User: The target is a Roadblock/LAMTOR2 domain-containing protein from Bdelloidea.

Target sequence: MAFREVEGLLDRILALENVSGYVCMNPTGVPIRTTFDDEYTTKLVTQLHPFLERIKRTANHIGLKSVNELRLKTQKCEFLIRTDKECSFIVVQRQKKTKIETED

Starting antibody Fv: VH: QVQLQESGPGLVKPSETLSLTCTVSGYSIDPGFSYGWIRQPPGKGLEWIGSIYHSGKTYYNPSLKTRVTISVDTSKNQFSLKLSSVTAADTAVYYCARSIGTKIIRLKYYSIRITIWGQGTMVTVSS VL: QSALTQPPSASGSPGQSVTISCTGTSSDIGRYNAVSWYQQHPGKAPKLMIYEVSKRPSGVPDRFSGSKSGNTASLTVSGLQAEDEADYYCSSYAGNKRLVFGGGTKLTVL

Backbone model:
């Protein structure tokens, strides 16, 4: 996928209502592009890159050739991690808050 | 679907502190956005006041920096503005806003855009 | 005083094209490709029309376009319609997570 096509896709992803942002990182876990501040970007890549590498090793040991996509759902948000040969990107999605905020 | 709503007193006396709160609904305040304040004096243009990130880090307009405090309360899903020592020149419509920033690290490229605005609240500074 | 310079007014007839300029410095518009344009109707909050010089958010008609050359950005509104009558503000990233705005341009549709 050409660089401009990837940039266009990321812009469309940011337009989705439930998306908080993304980080793109190279194969060694160095961030390339981010919509988060520096502190959160560093936190994401330093924690999720080694985790993704472990999952790739686990998949290989089970006999799977590659890991194309990883989803981590938590109570507050979901991480979608997609991997390409040149980079990986982490998209953070938030749970919607309905119009029901506080009862008072 | 994300909405921002300003609240606070519409009238403030000179030399006192203007205090506004912005309530965020639809989604939680999160690390992917910055939250900020813009004002517009009657019949005049827009002026950026400052922004705060989920971490609590703040950035202010240098012309207002000595009088401005912006804070965030993630548990209440709110962020706030305090502007001290107000004068008639601080009379304006105050907007809260949510912004998206993008950084390309190798190119040292930055962009910030305001994607969601509150309704605006008029604050008059008068005796 | 605004950090970015816009003409105070612009006008055109229905169906015509109008271009609004926004001039800054080598430290903002010239340095970053981070110009945004906001439309504001009377009594309403501004609305994002263009970001990152030339990108349109979803829902903004393609008759709104943006460009820049050197330290000057431009908003072009083609096929003018009555609802385009509004105030238009440019903004730019100015380093240190700061935003600056232009003084605004009142667009009149004749």
């Amino acid at each position: 996928m050409a660089f401009r096509e990837v940039e266009g896709l990321l812009d469309r992803i940011l337009a989705l209502e439930n998306v908080s942002g993304y980080v793109c990182m190279n194969p060694t876990g160095v961030p390339i592009r981010t919509t988060f501040d520096d502190e959160y970007t560093t936190k994401l890549v330093t924690q999720l890159h080694p985790f993704l590498e472990r999952i790739k090793r686990t998949a290989n040991h089970i006999g799977l050739k590659s890991v194309n996509e990883l989803r981590l759902k938590t109570q507050k948000c979901e991480f979608l991690i997609r991997t390409d040969k040149e980079c990986s990107f982490i998209v953070v999605q938030r749970q919607k808050k309905t119009k029901i905020e506080t009862e008072d | 679907q994300v909405q921002l709503q300003e609240s606070g007193p519409g009238l403030v006396k000179p030399s006192e502190t203007l205090s506004l709160t912005c309530t965020v609904s639809g989604y939680s305040i999160d690390p992917g956005f910055s939250y900020g304040w813009i004002r517009q004096p009657p019949g005049k243009g827009l002026e950026w006041i400052g922004s705060i990130y989920h971490s609590g880090k703040t950035y202010y307009n240098p012309s207002l920096k000595t009088r401005v405090t912006i804070s965030v309360d993630t548990s209440k899903n709110q962020f706030s503005l305090k502007l001290s020592s107000v004068t008639a020149a601080d009379t304006a419509v105050y907007y809260c806003a949510r912004s998206i920033g993008t950084k390309i690290i190798r190119l040292k490229y930055y962009s910030i855009r305001i994607t969601i605005w509150g309704q605006g609240t008029m604050v008059t500074v008068s005796s | 005083q605004s950090a970015l310079t816009q003409p105070p007014s612009a006008s055109g007839s229905p169906g015509q094209s109008v271009t609004i300029s926004c001039t800054g410095t080598s430290s903002d518009i010239g340095r970053y490709n981070a110009v945004s344009w906001y439309q504001q109707h009377p009594g309403k909050a501004p609305k994002l029309m263009i970001y990152e010089v030339s990108k349109r958010p979803s829902g903004v008609p393609d008759r709104f376009s943006g460009s820049k050359s050197g330290n000057t950005a431009s908003l072009t509104v083609s096929g003018l319609q009555a609802e385009d009558e509004a105030d238009y503000y440019c903004s730019s990233y100015a380093g240190n997570k700061r935003l600056v705005f232009g003084g605004g341009t009142k667009l009149t549709v004749l």

Advisor: Every structure and effect on binding here is a computed prediction, a plausible guess rather than a measurement.

User: Numbering each chain sequentially, the first step is heavy-chain H54→Y, in CDR-H2, where the histidine has no lasting target contact. Does the binder bind more or less avidly?

Advisor: Apparently neither; predicted binding looks unchanged. The tyrosine makes no lasting contact either, so the starting design remains the template.

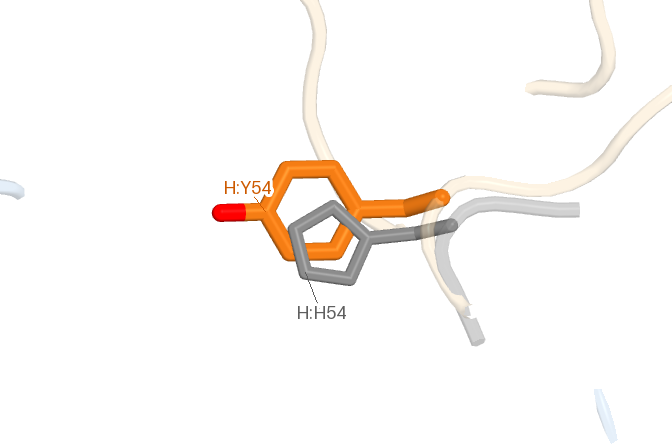
Heavy-chain H54→Y, with the old side chain gray and the new one orange; target residues, blue in close-ups, are too distant to appear. Dashes in these pictures mark polar contacts in a single prediction; the text counts only contacts that most of the models share.

User: Heavy-chain G32, in CDR-H1, grazes target S20, T35 and F36, while light-chain V53, in CDR-L2, has no regular contact. How do G32→F and V53→D together alter recognition?

Advisor: Predicted recognition worsens, so both are dropped. The phenylalanine rests against target S20, F36, Y40, C77, F79 and V92, while the aspartate finds no partner. Heavy-chain Q1 and Y27 lose target E17, though Y27 gains a hydrogen bond to target S20. The ring may displace its loop, but neither edit can be blamed alone.

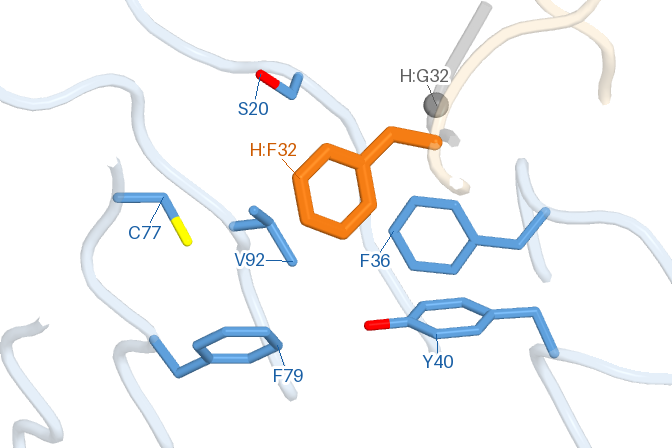
Heavy-chain G32→F with target S20, F36, Y40, C77, F79 and V92.

User: In CDR-H3, heavy-chain G101 brushes target T34 and T35, and R106 brushes target I32. What happens to binding with G101→H and R106→S?

Advisor: Binding is predicted to improve, and both enter the template. The new residues touch the same neighbours just as lightly. Heavy-chain Y27 gains a hydrogen bond to target S20 but loses target E17 and K96. These contacts explain little, and the credit cannot be divided.

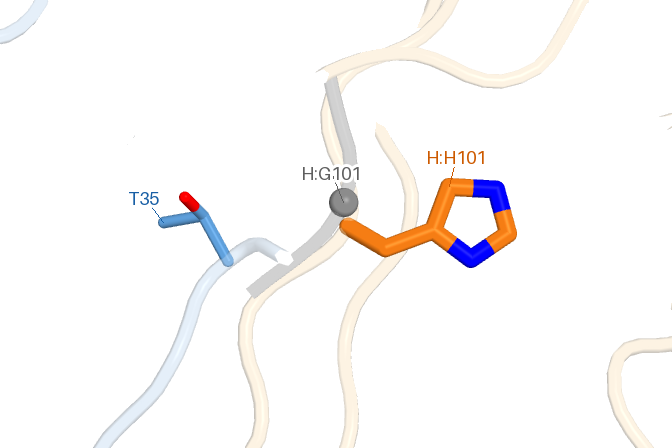
Heavy-chain G101→H with target T35.

User: Heavy-chain I100, also in CDR-H3, only skims target L14. Could I100→R cost the binder some grip?

Advisor: No, the modelled grip tightens, and R100 joins the template. The arginine lies against target L14 and hydrogen-bonds to the backbone of target L14, V19 and S20. Its long, donor-rich side chain probably reaches carbonyls that isoleucine cannot satisfy. Heavy-chain D30 also gains a salt bridge to target R94, while heavy-chain Y27 and F33 loosen their hold on target S20.

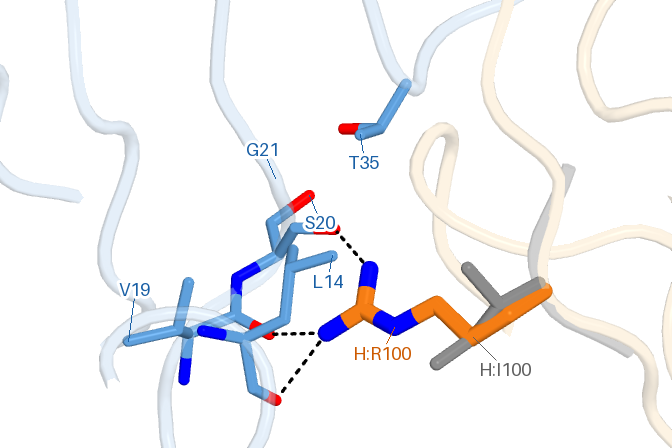
Heavy-chain I100→R with target L14, V19, S20, G21 and T35.

User: Would heavy-chain G32→T, replacing the glycine that grazes target S20, T35 and F36, hurt how the binder sticks?

Advisor: Yes, it's predicted to hurt, so the glycine stays. Threonine presses against target S20 and F36, but heavy-chain D30 loses its hydrogen bond to target S20. Despite new contacts elsewhere, even a modest side chain seems to crowd this spot.

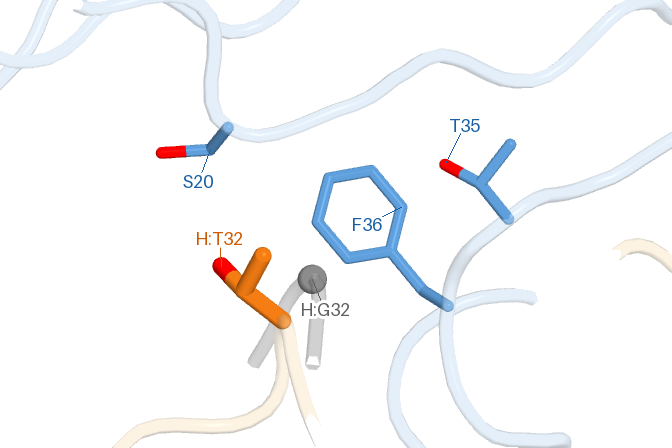
Heavy-chain G32→T with target S20, T35 and F36.

User: Heavy-chain F33, in CDR-H1, lightly touches target V19 and S20. With F33→L, would the complex be more or less stable?

Advisor: Less stable, by prediction, so F33 is retained. Leucine has no lasting target contact. So small a loss hardly explains the result; perhaps the ring supports the binder's own loops.

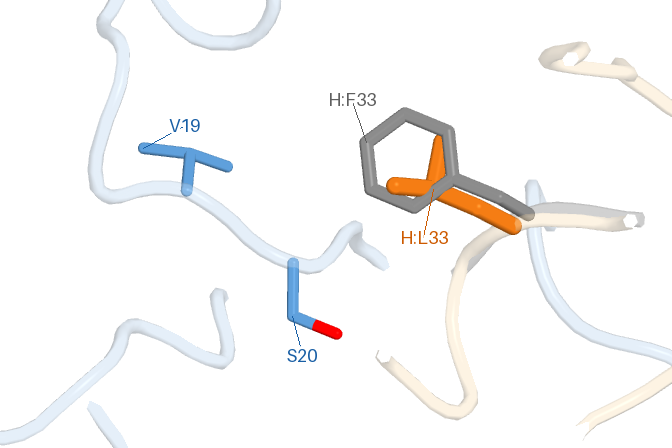
Heavy-chain F33→L with target V19 and S20.

User: Heavy-chain Y109, in CDR-H3, has no regular contact with the target. After Y109→D, is binding more or less avid?

Advisor: More avid, the prediction suggests, and D109 is carried forward. The aspartate does not engage the target either, so the contacts offer no explanation.

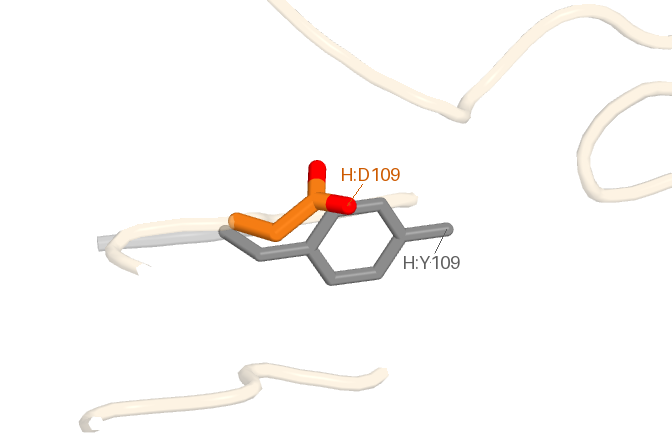
Heavy-chain Y109→D, with no target residue near enough to draw.

User: Heavy-chain D30, in CDR-H1, hydrogen-bonds to target S20 and forms a salt bridge with target R94. Heavy-chain I105, in CDR-H3, lies against target P31 and I32, pairing backbones with the latter. How do D30→I and I105→A alter recognition?

Advisor: Recognition worsens in the prediction, and the template keeps neither. Isoleucine still touches target S20 but cannot make the aspartate's polar bonds. Alanine preserves the backbone pairing but no longer reaches target P31. Either loss could be responsible.

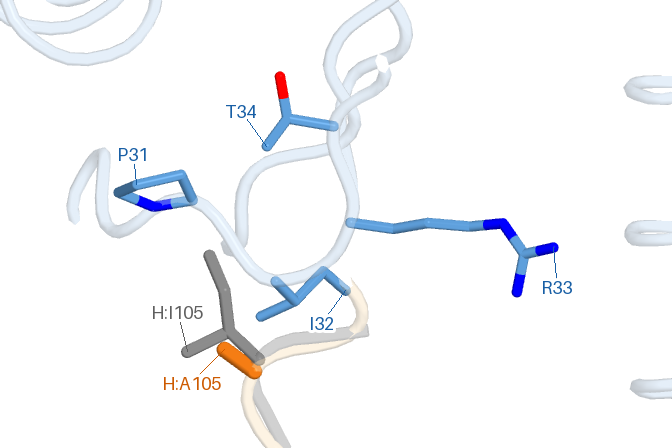
Heavy-chain I105→A with target P31, I32, R33 and T34.

User: Heavy-chain Y27, in CDR-H1, now rests against target N18 and R94. What happens to binding with Y27→T?

Advisor: Predicted binding stays about level, so the template is unchanged. Threonine gives up the ring's packing and hydrogen-bonds to target R94, possibly an even trade.

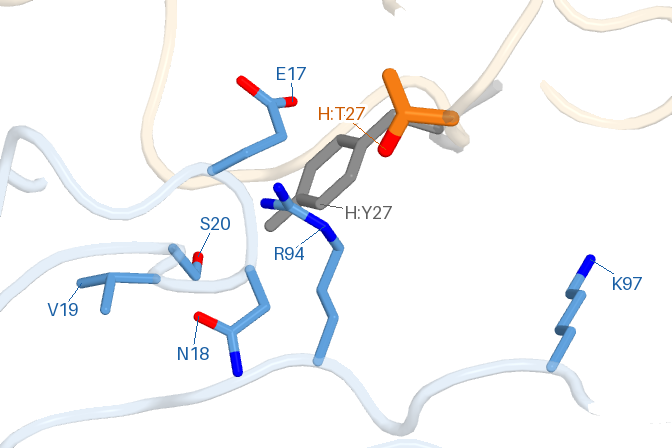
Heavy-chain Y27→T with target E17, N18, V19, S20, R94 and K97.

User: In the same loop, heavy-chain P31 sits against target F36 and Y40. Could P31→Y weaken the grip?

Advisor: No, the computed grip stays much as before, and the proline remains. Tyrosine meets the same aromatic residues, and heavy-chain S28 gains a backbone hydrogen bond to target R94. Either ring seems to cover this patch adequately.

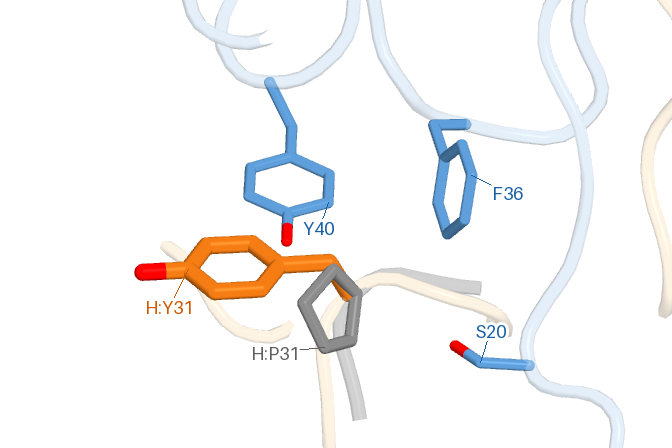
Heavy-chain P31→Y with target S20, F36 and Y40.

User: Heavy-chain I105 touches target P31 and I32 and pairs with the I32 backbone. Would I105→Y hurt how the binder sticks?

Advisor: No, the prediction shows no real effect, so I105 stays. Tyrosine keeps those contacts and extends to target R33 and T34. The backbone pairing and existing packing may already supply most of what this position offers.

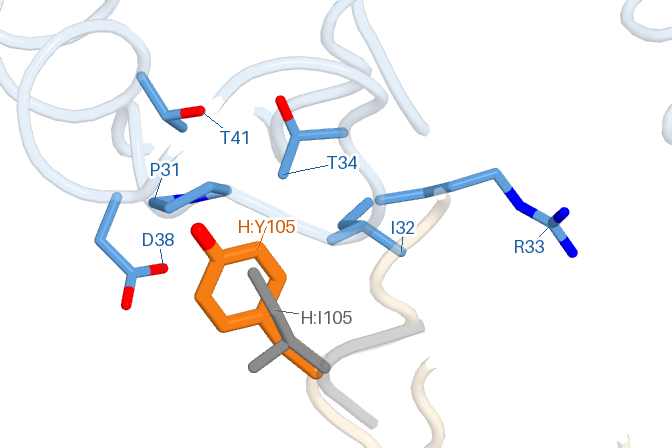
Heavy-chain I105→Y with target P31, I32, R33, T34, D38 and T41.

User: In CDR-H1, heavy-chain S28 skims target R94, and G32 grazes target S20, T35 and F36. Would S28→E with G32→H make the complex more or less stable?

Advisor: Far less stable, as modelled, and both are discarded. The glutamate finds no partner. Histidine hydrogen-bonds to target S20 and Y40 and touches target F36, but heavy-chain D30 loses its bond to target S20, and heavy-chain P31 leaves target F36. This resembles the crowding inferred for threonine, though the glutamate may contribute.

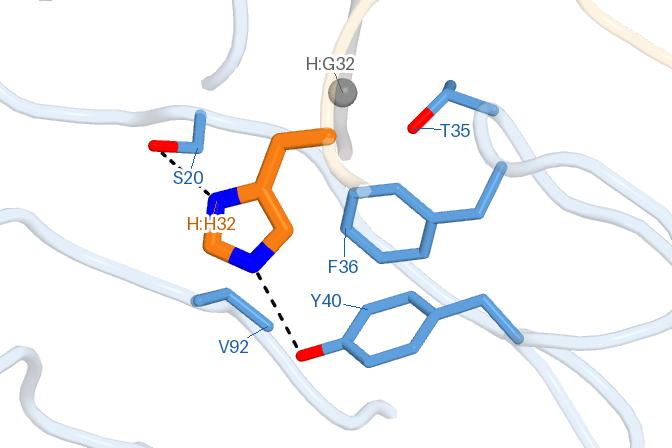
Heavy-chain G32→H with target S20, T35, F36, Y40 and V92.

User: Suppose that glycine beside target S20, T35 and F36 changes alone, as heavy-chain G32→P. Does the binder bind more or less avidly?

Advisor: Less avidly, it seems from the prediction, so G32 remains. Proline contacts target S20 and F36, but heavy-chain D30 loses its bonds to target S20 and R94, and heavy-chain R100 loses the target V19 backbone. The loop probably needs glycine's small size or backbone freedom to place its neighbours.

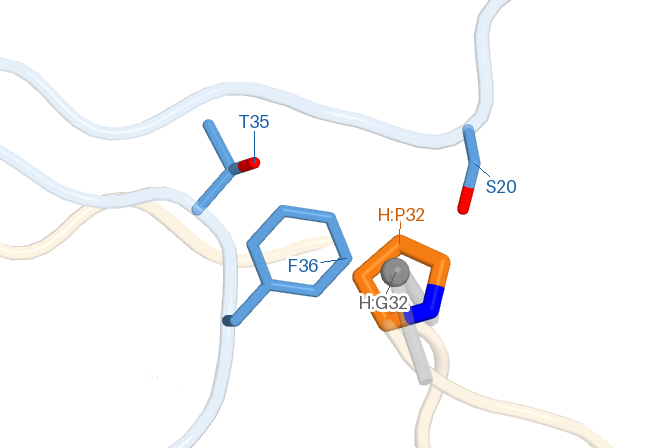
Heavy-chain G32→P with target S20, T35 and F36.

User: Heavy-chain Y27 still leans on target N18 and R94. How does Y27→F alter recognition?

Advisor: Predicted recognition is essentially unchanged, as is the template. Phenylalanine only brushes target R94. Since threonine is also tolerated, neither the ring nor the hydroxyl appears essential.

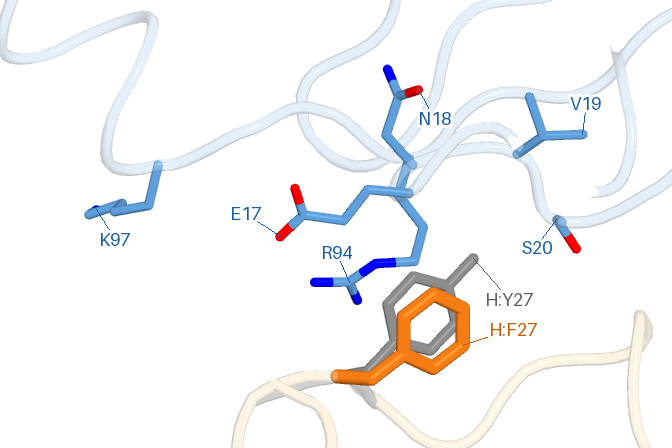
Heavy-chain Y27→F with target E17, N18, V19, S20, R94 and K97.

User: Heavy-chain I104, in CDR-H3, lies along target R33. What happens to binding with I104→Q?

Advisor: Binding probably stays level, according to the prediction, and I104 is kept. Glutamine maintains the packing and adds a hydrogen bond to target R33. That bond may merely replace one with water.

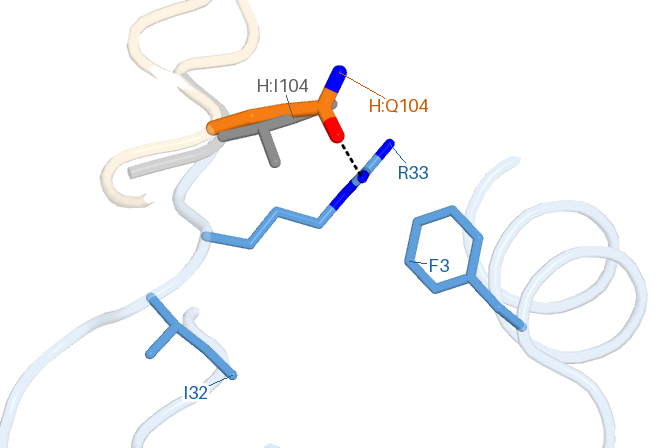
Heavy-chain I104→Q with target F3, I32 and R33.

User: Heavy-chain R100 bonds to the backbone of target L14, V19 and S20. Light-chain K55, in CDR-L2, forms salt bridges with target E7 and D11, near the like-charged target R33. Could R100→Y with K55→R cost some grip?

Advisor: Yes, the predicted grip loosens greatly, and neither is adopted. Tyrosine touches target L14 but loses the backbone hydrogen bonds, whereas light-chain R55 preserves the salt bridges. Losing R100 is the likelier cause, given its earlier benefit, though this step does not isolate it.

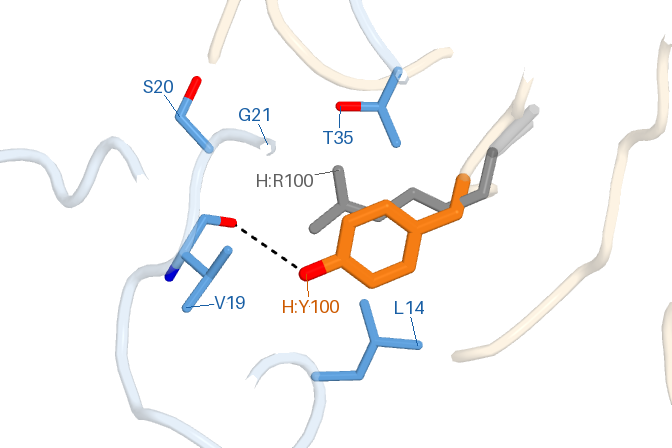
Heavy-chain R100→Y with target L14, V19, S20, G21 and T35.

User: Heavy-chain K103, in CDR-H3, pairs backbones with target T34 and forms a salt bridge with target D38. Would K103→D hurt how the binder sticks?

Advisor: No, no real effect is expected, and the lysine stays. Aspartate puts a like charge near target D38, but the backbone pairing survives, and heavy-chain H101 gains contacts with target T35 and F36. Either these compensate or the salt bridge contributes little.

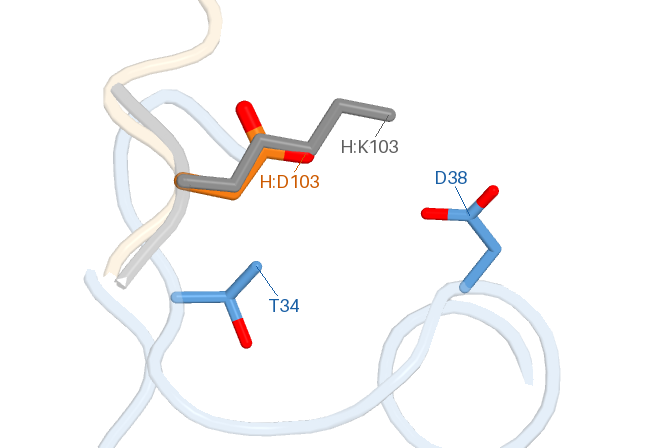
Heavy-chain K103→D with target T34 and D38.

User: Which design is best overall, and what does this target want?

Advisor: The best carries heavy-chain I100→R, G101→H, R106→S and Y109→D. It is predicted to bind far better than the starting design, with a confidently modelled interface.

Final sequence: VH: QVQLQESGPGLVKPSETLSLTCTVSGYSIDPGFSYGWIRQPPGKGLEWIGSIYHSGKTYYNPSLKTRVTISVDTSKNQFSLKLSSVTAADTAVYYCARSRHTKIISLKDYSIRITIWGQGTMVTVSS VL: QSALTQPPSASGSPGQSVTISCTGTSSDIGRYNAVSWYQQHPGKAPKLMIYEVSKRPSGVPDRFSGSKSGNTASLTVSGLQAEDEADYYCSSYAGNKRLVFGGGTKLTVL

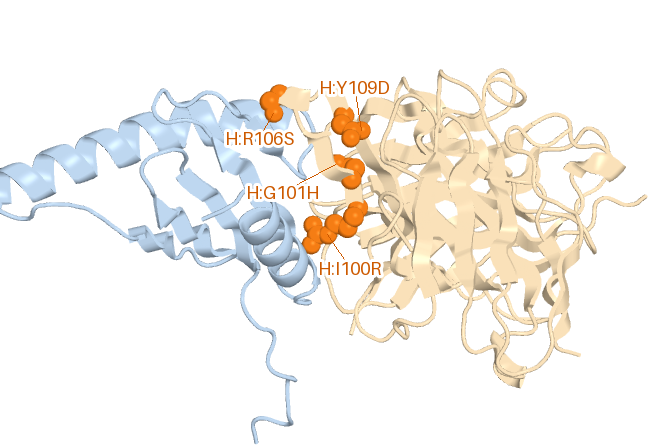
The final complex, with the target pale blue, the binder pale orange and side chains that differ from the start as orange spheres.

The predictions favor arginine at heavy-chain 100, donating hydrogen bonds to the backbone of target L14, V19 and S20. Heavy-chain 103 and 105 pair backbones with target T34 and I32, and their side chains have latitude: lysine or aspartate at 103, isoleucine or tyrosine at 105. Heavy-chain H101, which bonds to the target T35 backbone in the final model, is favored jointly with S106, and D109 helps for reasons unknown.

In CDR-H1, the predictions favor glycine at heavy-chain 32, phenylalanine at 33 and probably aspartate at 30, facing target S20 and R94. A positive side chain at light-chain 55 complements target E7 and D11, though its necessity is untested. Heavy-chain 27, 31, 54 and 104 tolerate the replacements tried without gaining from them.

Above all, the predictions argue against filling heavy-chain 32 or giving up the hydrogen bonds of heavy-chain R100. Extra contacts appear to be worth little when they displace the polar bonds around target S20.